Student: The target is the loader and inhibitor of G40P protein: MDSTEIISQLIQRRKDLHPDDPAIQEIWNEMVEVLKDNEEKTISLFNSSSKEELYWLSEIFEDLSFEFQSKKLIDCLLELQEKSPDIDMEDDILYAKESMNNDQ

The starting nanobody is: EVQLVESGGGLVQPGRSLTLSCAASGFTGIPKVMGWYRQAPGKQRELVALIDDDKPYYADSVKGRFTISRDNAKNSIYLQMNSLRPEDTALYYCAKILLRGGYSGDEGYNYWGQGTQVTVSS

Computed backbone of the complex, before any changes:
């Protein structure tokens, strides 16, 4: 099953949980595991994601930034925010920037 | 600048109702998760209710009595508090809640209002 299909299923599972449910962390960990090995596929996925998908994916932006340590990822996220300013992901992108090693 | 401004607190008798309001400003988008916490004297601040997109969640102690709602056009949330009890007496805080990575304390990433006092007394 390709990573786009897996991520779509994980988003659906995340949507169905109450926000205080500890199982949410497991879903976040699974999303990161699926994406962390391929930055270009991750960026491609984010660029093709709908606003609804970005609403949920923004929750792992910080984790992926920590894994990739990549200015390319940060540039992608900033562009997504500019294209979709009505999605509340400004803080998630701030923390993604802050999770980079750091003397940037 | 980000601001959360609560209103609607007051002194009420047990069994009565009260509606709290919180107006949010300075956020770029419509906040994802907003909610209400409360802190009684000498106790830790606790979650009362939150709303994630359009899905509400309630602490067990208030289920069936309190209702959270949001109005995205006004960038506001509300807490309808029915059947109030003396145990509901607290300073009620509006929060913008960041649900991401279970790393660090839940509340350390929240934005907070200054609080509105609710006192339930005979």
């Amino acid at each position: 099953m390709d990573s786009t299909e897996i991520i779509s299923q994980l988003i659906q599972r995340r949507k169905d949980l109450h926000p205080d449910d500890p199982a949410i962390q497991e879903i976040w960990n699974e999303m990161v595991e699926v994406l962390k090995d391929n930055e270009e596929k991750t960026i491609s996925l984010f660029n093709s994601s709908s606003k609804e998908e970005l609403y949920w994916l923004s929750e792992i932006f910080e984790d992926l930034s920590f894994e990739f340590q990549s200015k390319k990822l940060i540039d992608c996220l900033l562009e997504l925010q500019e294209k979709s300013p009505d999605i509340d992901m400004e803080d998630d992108i701030l923390y993604a920037k802050e999770s980079m090693n750091n003397d940037q | 600048e980000v601001q959360l401004v609560e209103s609607g607190g007051g002194l009420v008798q047990p069994g009565r109702s009260l509606t709290l309001s919180c107006a949010a400003s300075g956020f770029t988008g419509i906040p994802k998760v907003m909610g209400w916490y409360r802190q009684a004297p000498g106790k830790q601040r606790e979650l009362v209710a939150l709303i994630d997109d359009d899905k509400p969640y309630y602490a067990d102690s208030v289920k069936g009595r309190f209702t959270i709602s949001r109005d995205n056009a006004k960038n506001s949330i509300y807490l309808q508090m029915n059947s109030l009890r003396p145990e509901d007496t607290a300073l009620y805080y509006c929060a913008k809640i960041l649900l991401r990575g279970g790393y660090s304390g839940d509340e350390g990433y929240n934005y907070w209002g200054q609080g509105t006092q609710v006192t339930v007394s005979s």

All structures and effects on binding here come from computation rather than experiment.

With each chain numbered sequentially, how would you categorise binder replacement Gly29Ser, in CDR1: affinity-enhancing, affinity-reducing or affinity-neutral?

Tutor: The starting design has no reliable pose, so its contacts are unknown. The replacement is predicted to be affinity-reducing. The variant cannot be placed reliably either, leaving the reason unclear.

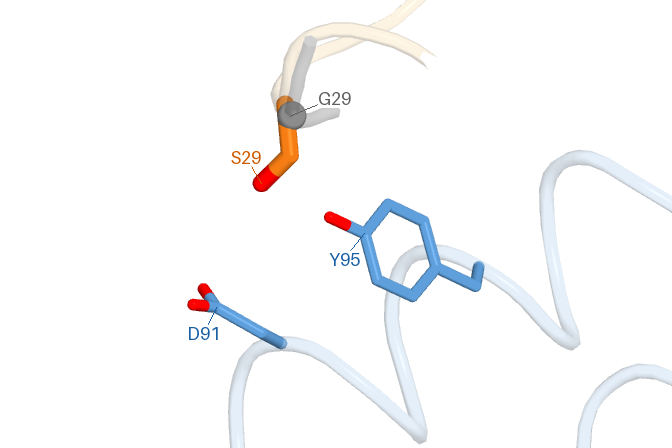
Gly29Ser near target Asp91 and Tyr95, with the old binder overlaid on the new pose (old side chain gray, new orange, target residues blue). Here and below, any dashes link polar atoms that lie close in one sampled model; the text follows the consensus of the predictions, so the two can differ.

Student: Can you tell me whether Gly29Met with Lys32Ile, both in CDR1, improves or worsens binding?

Tutor: It is predicted to worsen it. Both add hydrophobic side chains and one removes a positive charge, but no dependable pose links that chemistry to the loss.

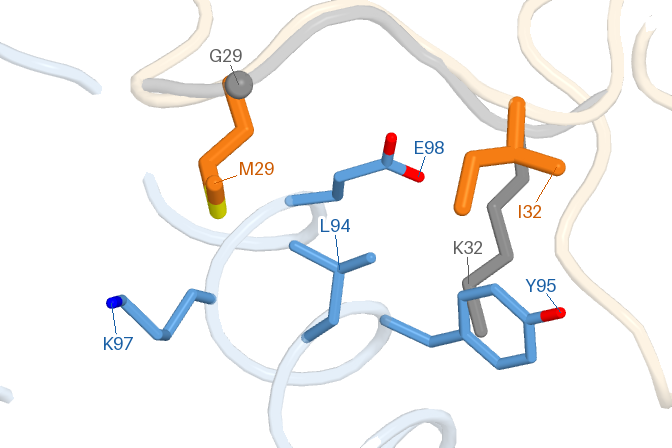
Gly29Met and Lys32Ile near target Leu94, Tyr95, Lys97 and Glu98, with the old binder overlaid.

Student: Does Lys32Thr alone enhance binding?

Tutor: No, it reduces predicted binding. A short, neutral side chain serves less well than lysine, though where either sits is uncertain.

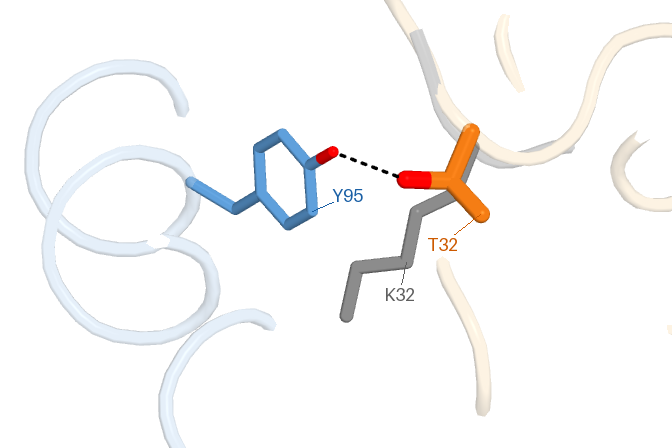
Lys32Thr near target Tyr95, with the old binder overlaid.

Student: If Lys96Arg and Arg100Asn are made in CDR3, does binding suffer?

Tutor: Yes, it is expected to suffer. The loop loses a positive charge overall, but the pose is unresolved and neither replacement can be singled out.

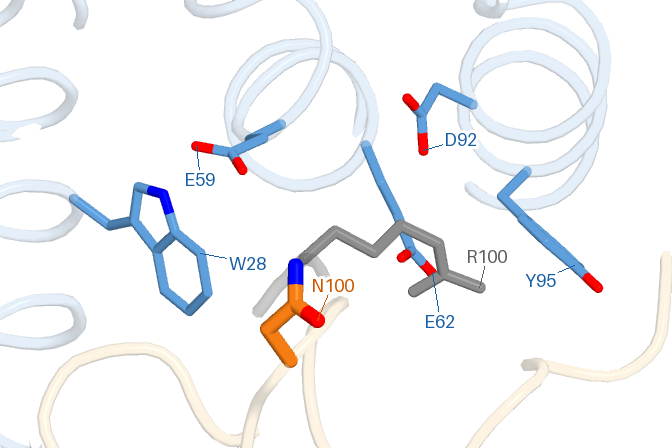
Arg100Asn with target Trp28, Glu59, Glu62, Asp92 and Tyr95.

Student: Briefly: Tyr111Val, in CDR3, and binding?

Tutor: Predicted to impair it. An aromatic ring and its hydroxyl give way to a small branched side chain, with no trustworthy contacts to explain the effect.

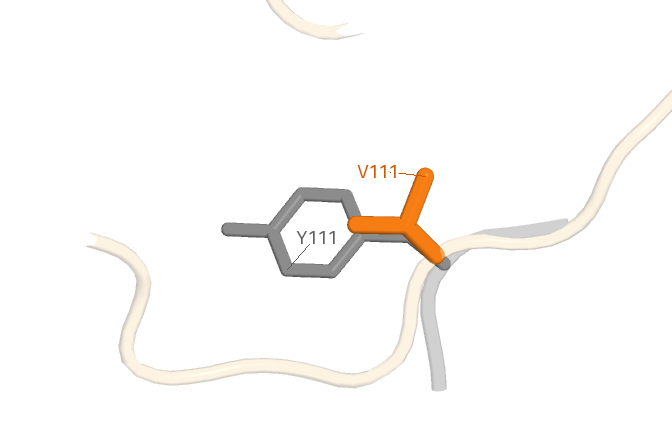
Tyr111Val with the old binder overlaid and no target residue near enough to draw.

Student: How would you categorise Pro31Ile in CDR1 with Lys96Glu in CDR3?

Tutor: Affinity-reducing, as computed. The pair removes a backbone constraint and reverses a charge, but how it meets the target is unclear.

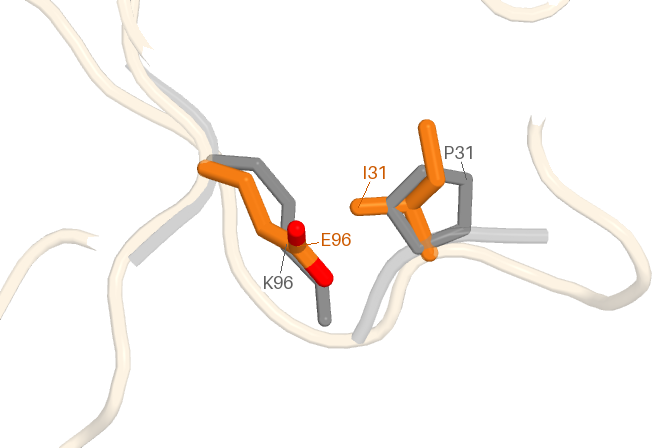
Pro31Ile and Lys96Glu with the old binder overlaid and no target residue near enough to draw.

Student: Does Lys96Met with Leu99Asn, both in CDR3, improve or worsen binding?

Tutor: It worsens modelled binding, again without a pose firm enough to interpret. The starting design remains the current lead.

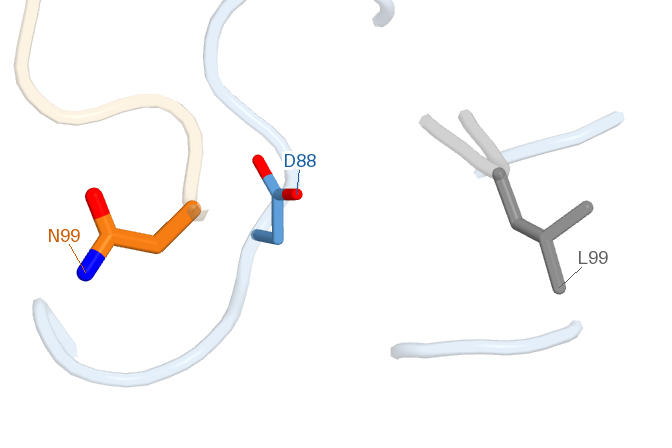
Leu99Asn near target Asp88, with the old binder overlaid.

Student: Does Tyr109Arg, in CDR3, enhance binding?

Tutor: Yes, it enhances predicted binding and becomes the current lead. A credible pose emerges, in which binder Arg109 forms a salt bridge with target Glu62 and rests against target Tyr95. Arginine probably suits this spot because it can pair with an acid while lying along an aromatic ring.

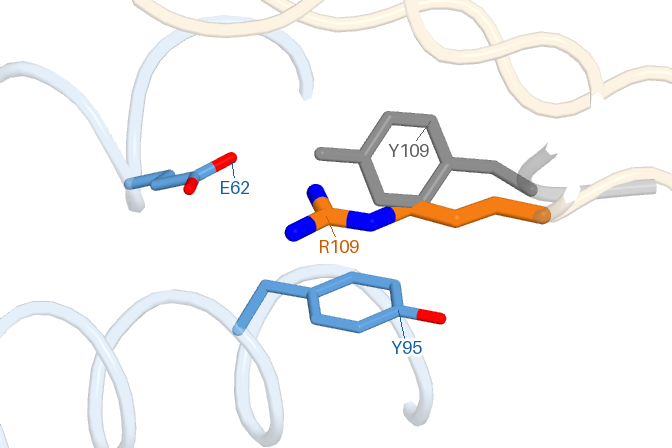
Tyr109Arg with target Glu62 and Tyr95.

Student: In CDR3, Leu99 lies against target Pro19 and Trp28, and Arg100 forms a salt bridge with target Glu62. With Leu99Asp and Arg100Gln, does binding suffer?

Tutor: Yes, predicted binding suffers, and the pose becomes uncertain again. Adding an acid and removing a base plausibly works against this acidic surface, though losing leucine's hydrophobic contacts could also matter.

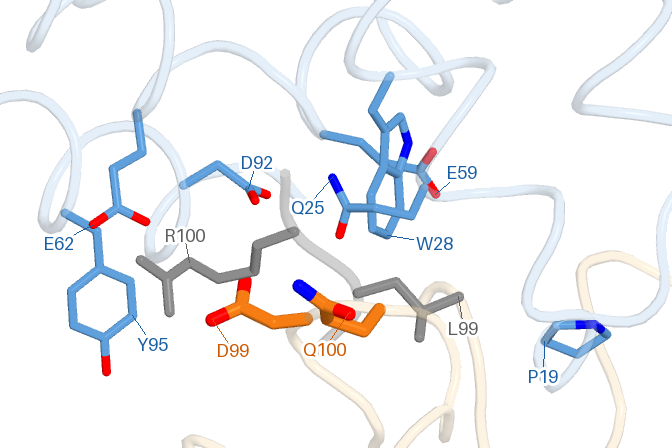
Leu99Asp and Arg100Gln laid onto the earlier pose, with target residues including Pro19, Trp28, Glu59 and Glu62.

Student: Binder Leu99 has those same contacts, and the backbone of Gly102, also in CDR3, hydrogen-bonds to target Asp63. Briefly: Leu99Arg with Gly102Tyr, and binding?

Tutor: A large predicted improvement, so both join Arg109 in the current lead. The pose shifts. Binder Arg99 forms a salt bridge with target Glu59, hydrogen-bonds to target Ser58 and the Tyr55 backbone, and lies against Tyr55 and Glu59. Binder Tyr102 covers target Pro19 and Asp20, hydrogen-bonding to the latter.

Elsewhere, binder Arg100 settles against target Glu62, and binder Tyr103 against target Pro22 and Gln25, while binder Lys32 loses its hydrogen bonds to target Tyr55 and Ser58. Better charge pairing and broader packing probably both help, but the two replacements cannot be credited separately.

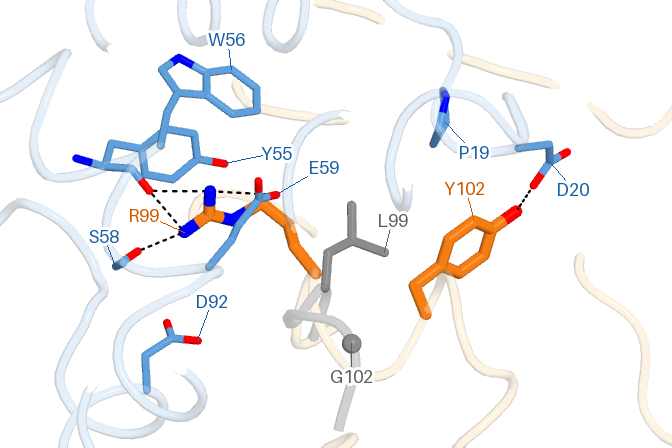
Leu99Arg and Gly102Tyr with target residues including Pro19, Asp20, Tyr55, Ser58 and Glu59.

Student: Binder Arg99 holds that network, and Lys96 forms salt bridges with target Asp88 and Asp91. How would you categorise Lys96Ser with Arg99Tyr?

Tutor: Strongly affinity-reducing in the prediction, and no reliable pose survives. Neither serine nor tyrosine supplies a positive charge, so lost pairing with the target's acids is a likely cause.

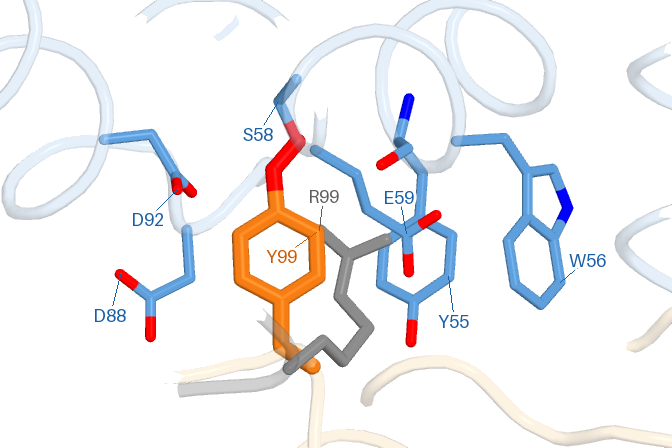
Arg99Tyr with target Tyr55, Trp56, Ser58, Glu59, Asp88 and Asp92.

Student: Binder Gly29 only grazes target Pro85 and Asp86. Does Gly29Ser improve or worsen binding in the current lead?

Tutor: Neither; it looks neutral in the prediction and is not kept. Ser29 sits against target Asp86, apparently adding little. The same replacement is unfavourable in the starting design, so its effect depends on context.

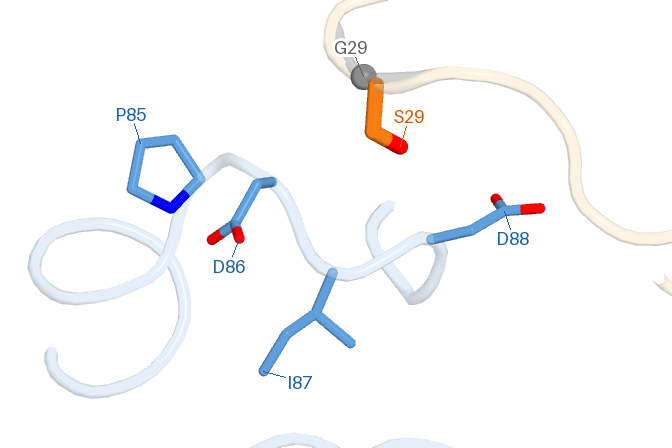
Gly29Ser with target Pro85, Asp86, Ile87 and Asp88.

Student: Thr28 in CDR1 hydrogen-bonds to target Glu90, and binder Arg109 engages target Glu62 and Tyr95. Does Thr28Leu with Arg109Gly enhance binding?

Tutor: No, it greatly reduces predicted binding. Leu28 merely brushes target Pro85 and Glu90, and Gly109 hardly reaches target Tyr95. Binder Asp52 loses its hydrogen bond to target Tyr55. Binder Lys32 takes over Arg99's hydrogen bonds to target Tyr55 and Ser58 and pairs with target Asp92. That seems too little compensation, since neither new residue can bond to the acids as before.

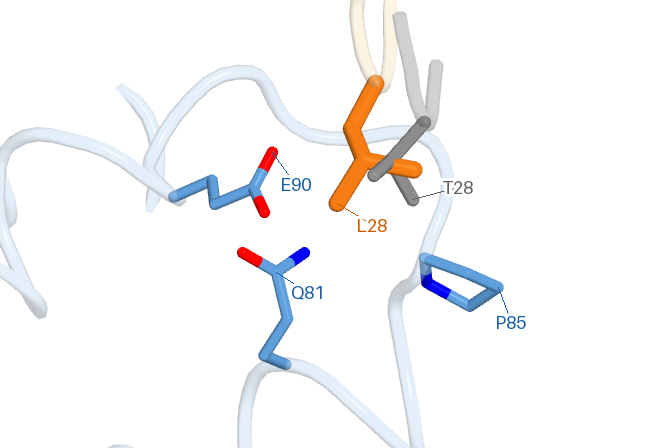
Thr28Leu with target Gln81, Pro85 and Glu90.

Student: Pro31 in CDR1 has only a glancing contact with target Asp88. If Pro31Leu is made, does binding suffer?

Tutor: Yes, it is expected to. Leu31 touches the same residue just as lightly, so the contacts do not explain the loss. Proline may help hold the loop's shape.

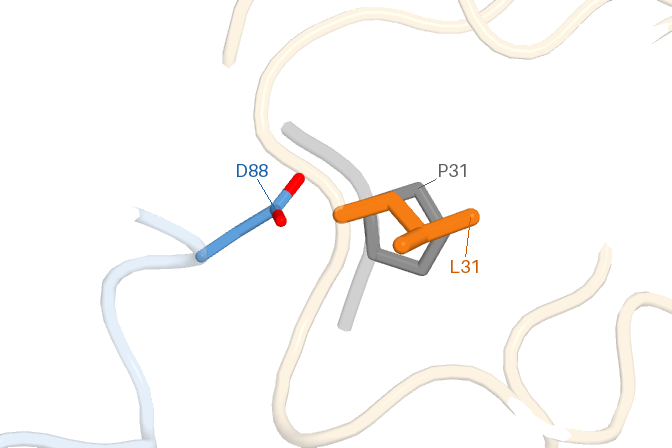
Pro31Leu with target Asp88.

Student: In CDR3, Leu98 rests on target Asp91 and Tyr95, while Tyr111 lies against target Asp91 and hydrogen-bonds to it. Briefly: Leu98Lys with Tyr111Asn, and binding?

Tutor: Predicted to impair it severely. Both new residues keep only faint contact with those partners. Binder Asp52 and Arg99 again lose their hydrogen bonds, while Lys32 gains bonds to target Ser58 and the Tyr55 and Asp88 backbones. Lost packing is a plausible cause, and extra positive charge is evidently no guarantee of a gain.

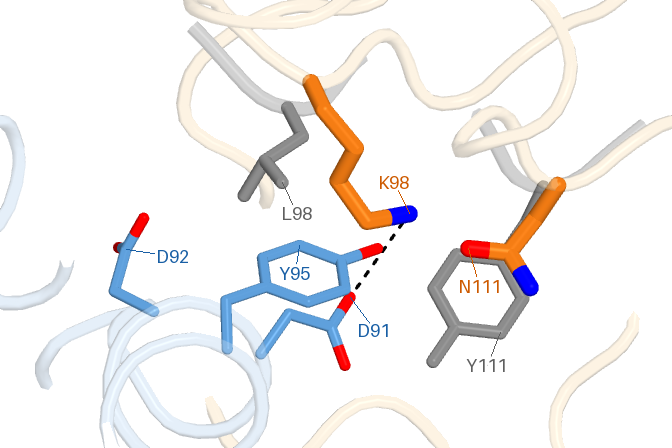
Leu98Lys and Tyr111Asn with target Asp91, Asp92 and Tyr95.

Student: Binder Arg109 pairs with target Glu62 and leans on target Tyr95. How would you categorise the reversal, Arg109Tyr?

Tutor: Affinity-reducing, as modelled. Tyrosine still lies against target Tyr95 but cannot form the salt bridge, which suggests that arginine's advantage is its charge.

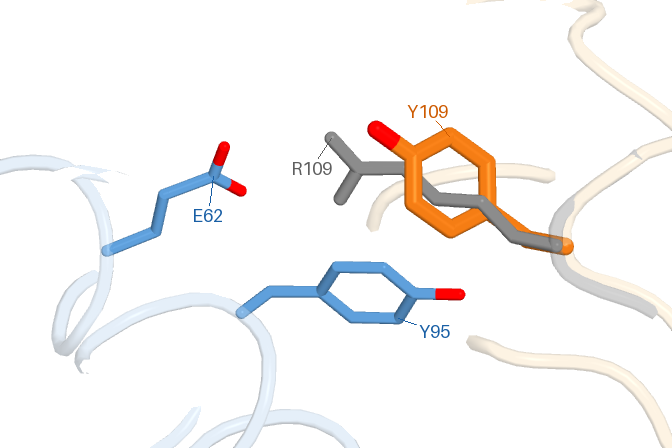
Arg109Tyr with target Glu62 and Tyr95.

Student: Asp52 in CDR2 hydrogen-bonds to target Tyr55, and binder Tyr102 holds target Pro19 and Asp20. Does Asp52Val with Tyr102Arg improve or worsen binding?

Tutor: It sharply worsens predicted binding. Val52 meets target Pro19 and Trp56, while Arg102 scarcely reaches target Asp63. Binder Arg99 loses its hydrogen bonds to target Tyr55 and Ser58, and binder Arg100 its packing against target Glu62. The disruption seems to spread along CDR3, and either replacement could be responsible.

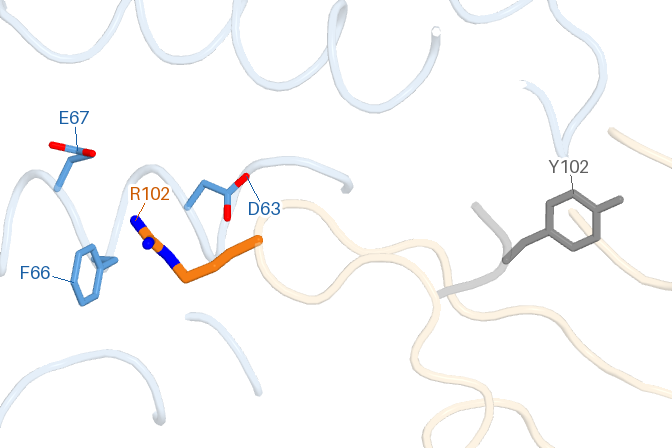
Tyr102Arg near target Asp63, Phe66 and Glu67, with the old binder overlaid.

Student: Binder Gly29 grazes target Pro85 and Asp86, and binder Leu98 rests on target Asp91 and Tyr95. Does Gly29Ser with Leu98His enhance binding?

Tutor: Yes, it enhances predicted binding, and both enter the current lead. Ser29 sits against target Asp86, while His98 keeps contact with target Tyr95 and hydrogen-bonds to target Asp92. Binder Arg100 gains packing against target Glu59, although binder Asp52 loses its bond to target Tyr55, and binder Lys96 its salt bridge to target Asp91.

Since Gly29Ser alone is neutral in this background, histidine is the likelier source of the gain, though the two may cooperate. Its ring can both pack and donate a hydrogen bond, whereas leucine can only pack.

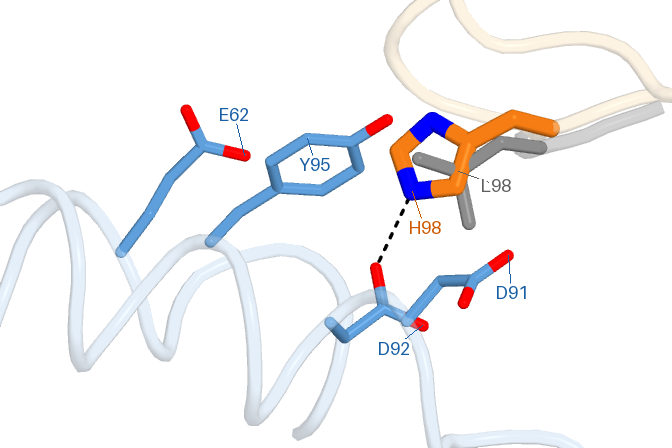
Leu98His with target Glu62, Asp91, Asp92 and Tyr95.

Student: Which design is best overall?

Tutor: The one carrying Gly29Ser, Leu98His, Leu99Arg, Gly102Tyr and Tyr109Arg. It has a confidently modelled interface and is predicted to bind far better than the start.

Its sequence is: EVQLVESGGGLVQPGRSLTLSCAASGFTSIPKVMGWYRQAPGKQRELVALIDDDKPYYADSVKGRFTISRDNAKNSIYLQMNSLRPEDTALYYCAKIHRRGYYSGDEGRNYWGQGTQVTVSS

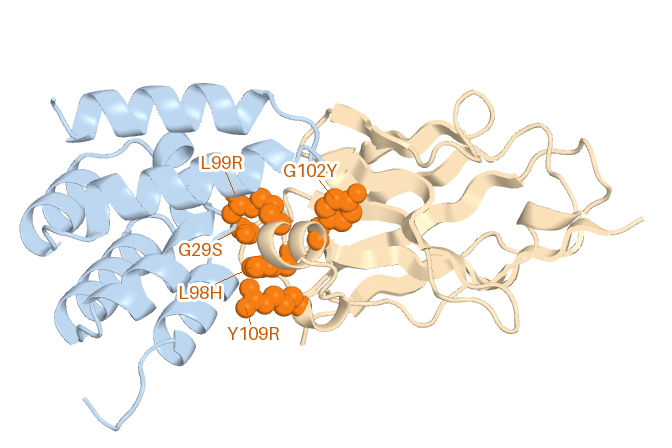
The whole final complex, with the target pale blue, the binder pale orange and side chains that differ from the start as orange spheres.

Student: What does this target want from a binder?

Tutor: The predictions favour a CDR3 that places positive side chains against particular acids. Binder Arg109, the best-isolated case, pairs with target Glu62. Binder Arg99 pairs with target Glu59 and Asp92, Arg100 with target Asp63, and Lys96 with target Asp88.

Around those charges, they favour rings that both pack and hydrogen-bond: binder His98 at target Asp92 and Tyr95, Tyr102 at target Pro19 and Asp20, and Tyr111 at target Asp91. Binder Tyr103, though never varied, bonds to the target's Pro22 backbone and lies along its Ile24, Gln25 and Trp28. In CDR1, Thr28 bonds to target Glu90, Lys32 rests against target Tyr55 and Asp88, and proline is preferred to leucine at position 31.

The predictions argue against removing the paired positive charges, adding acids to CDR3, or trading its contacting tyrosines for small or flexible side chains, although much of that evidence comes from paired replacements. Positive charge appears to help where it reaches an acid and leaves the surrounding packing intact.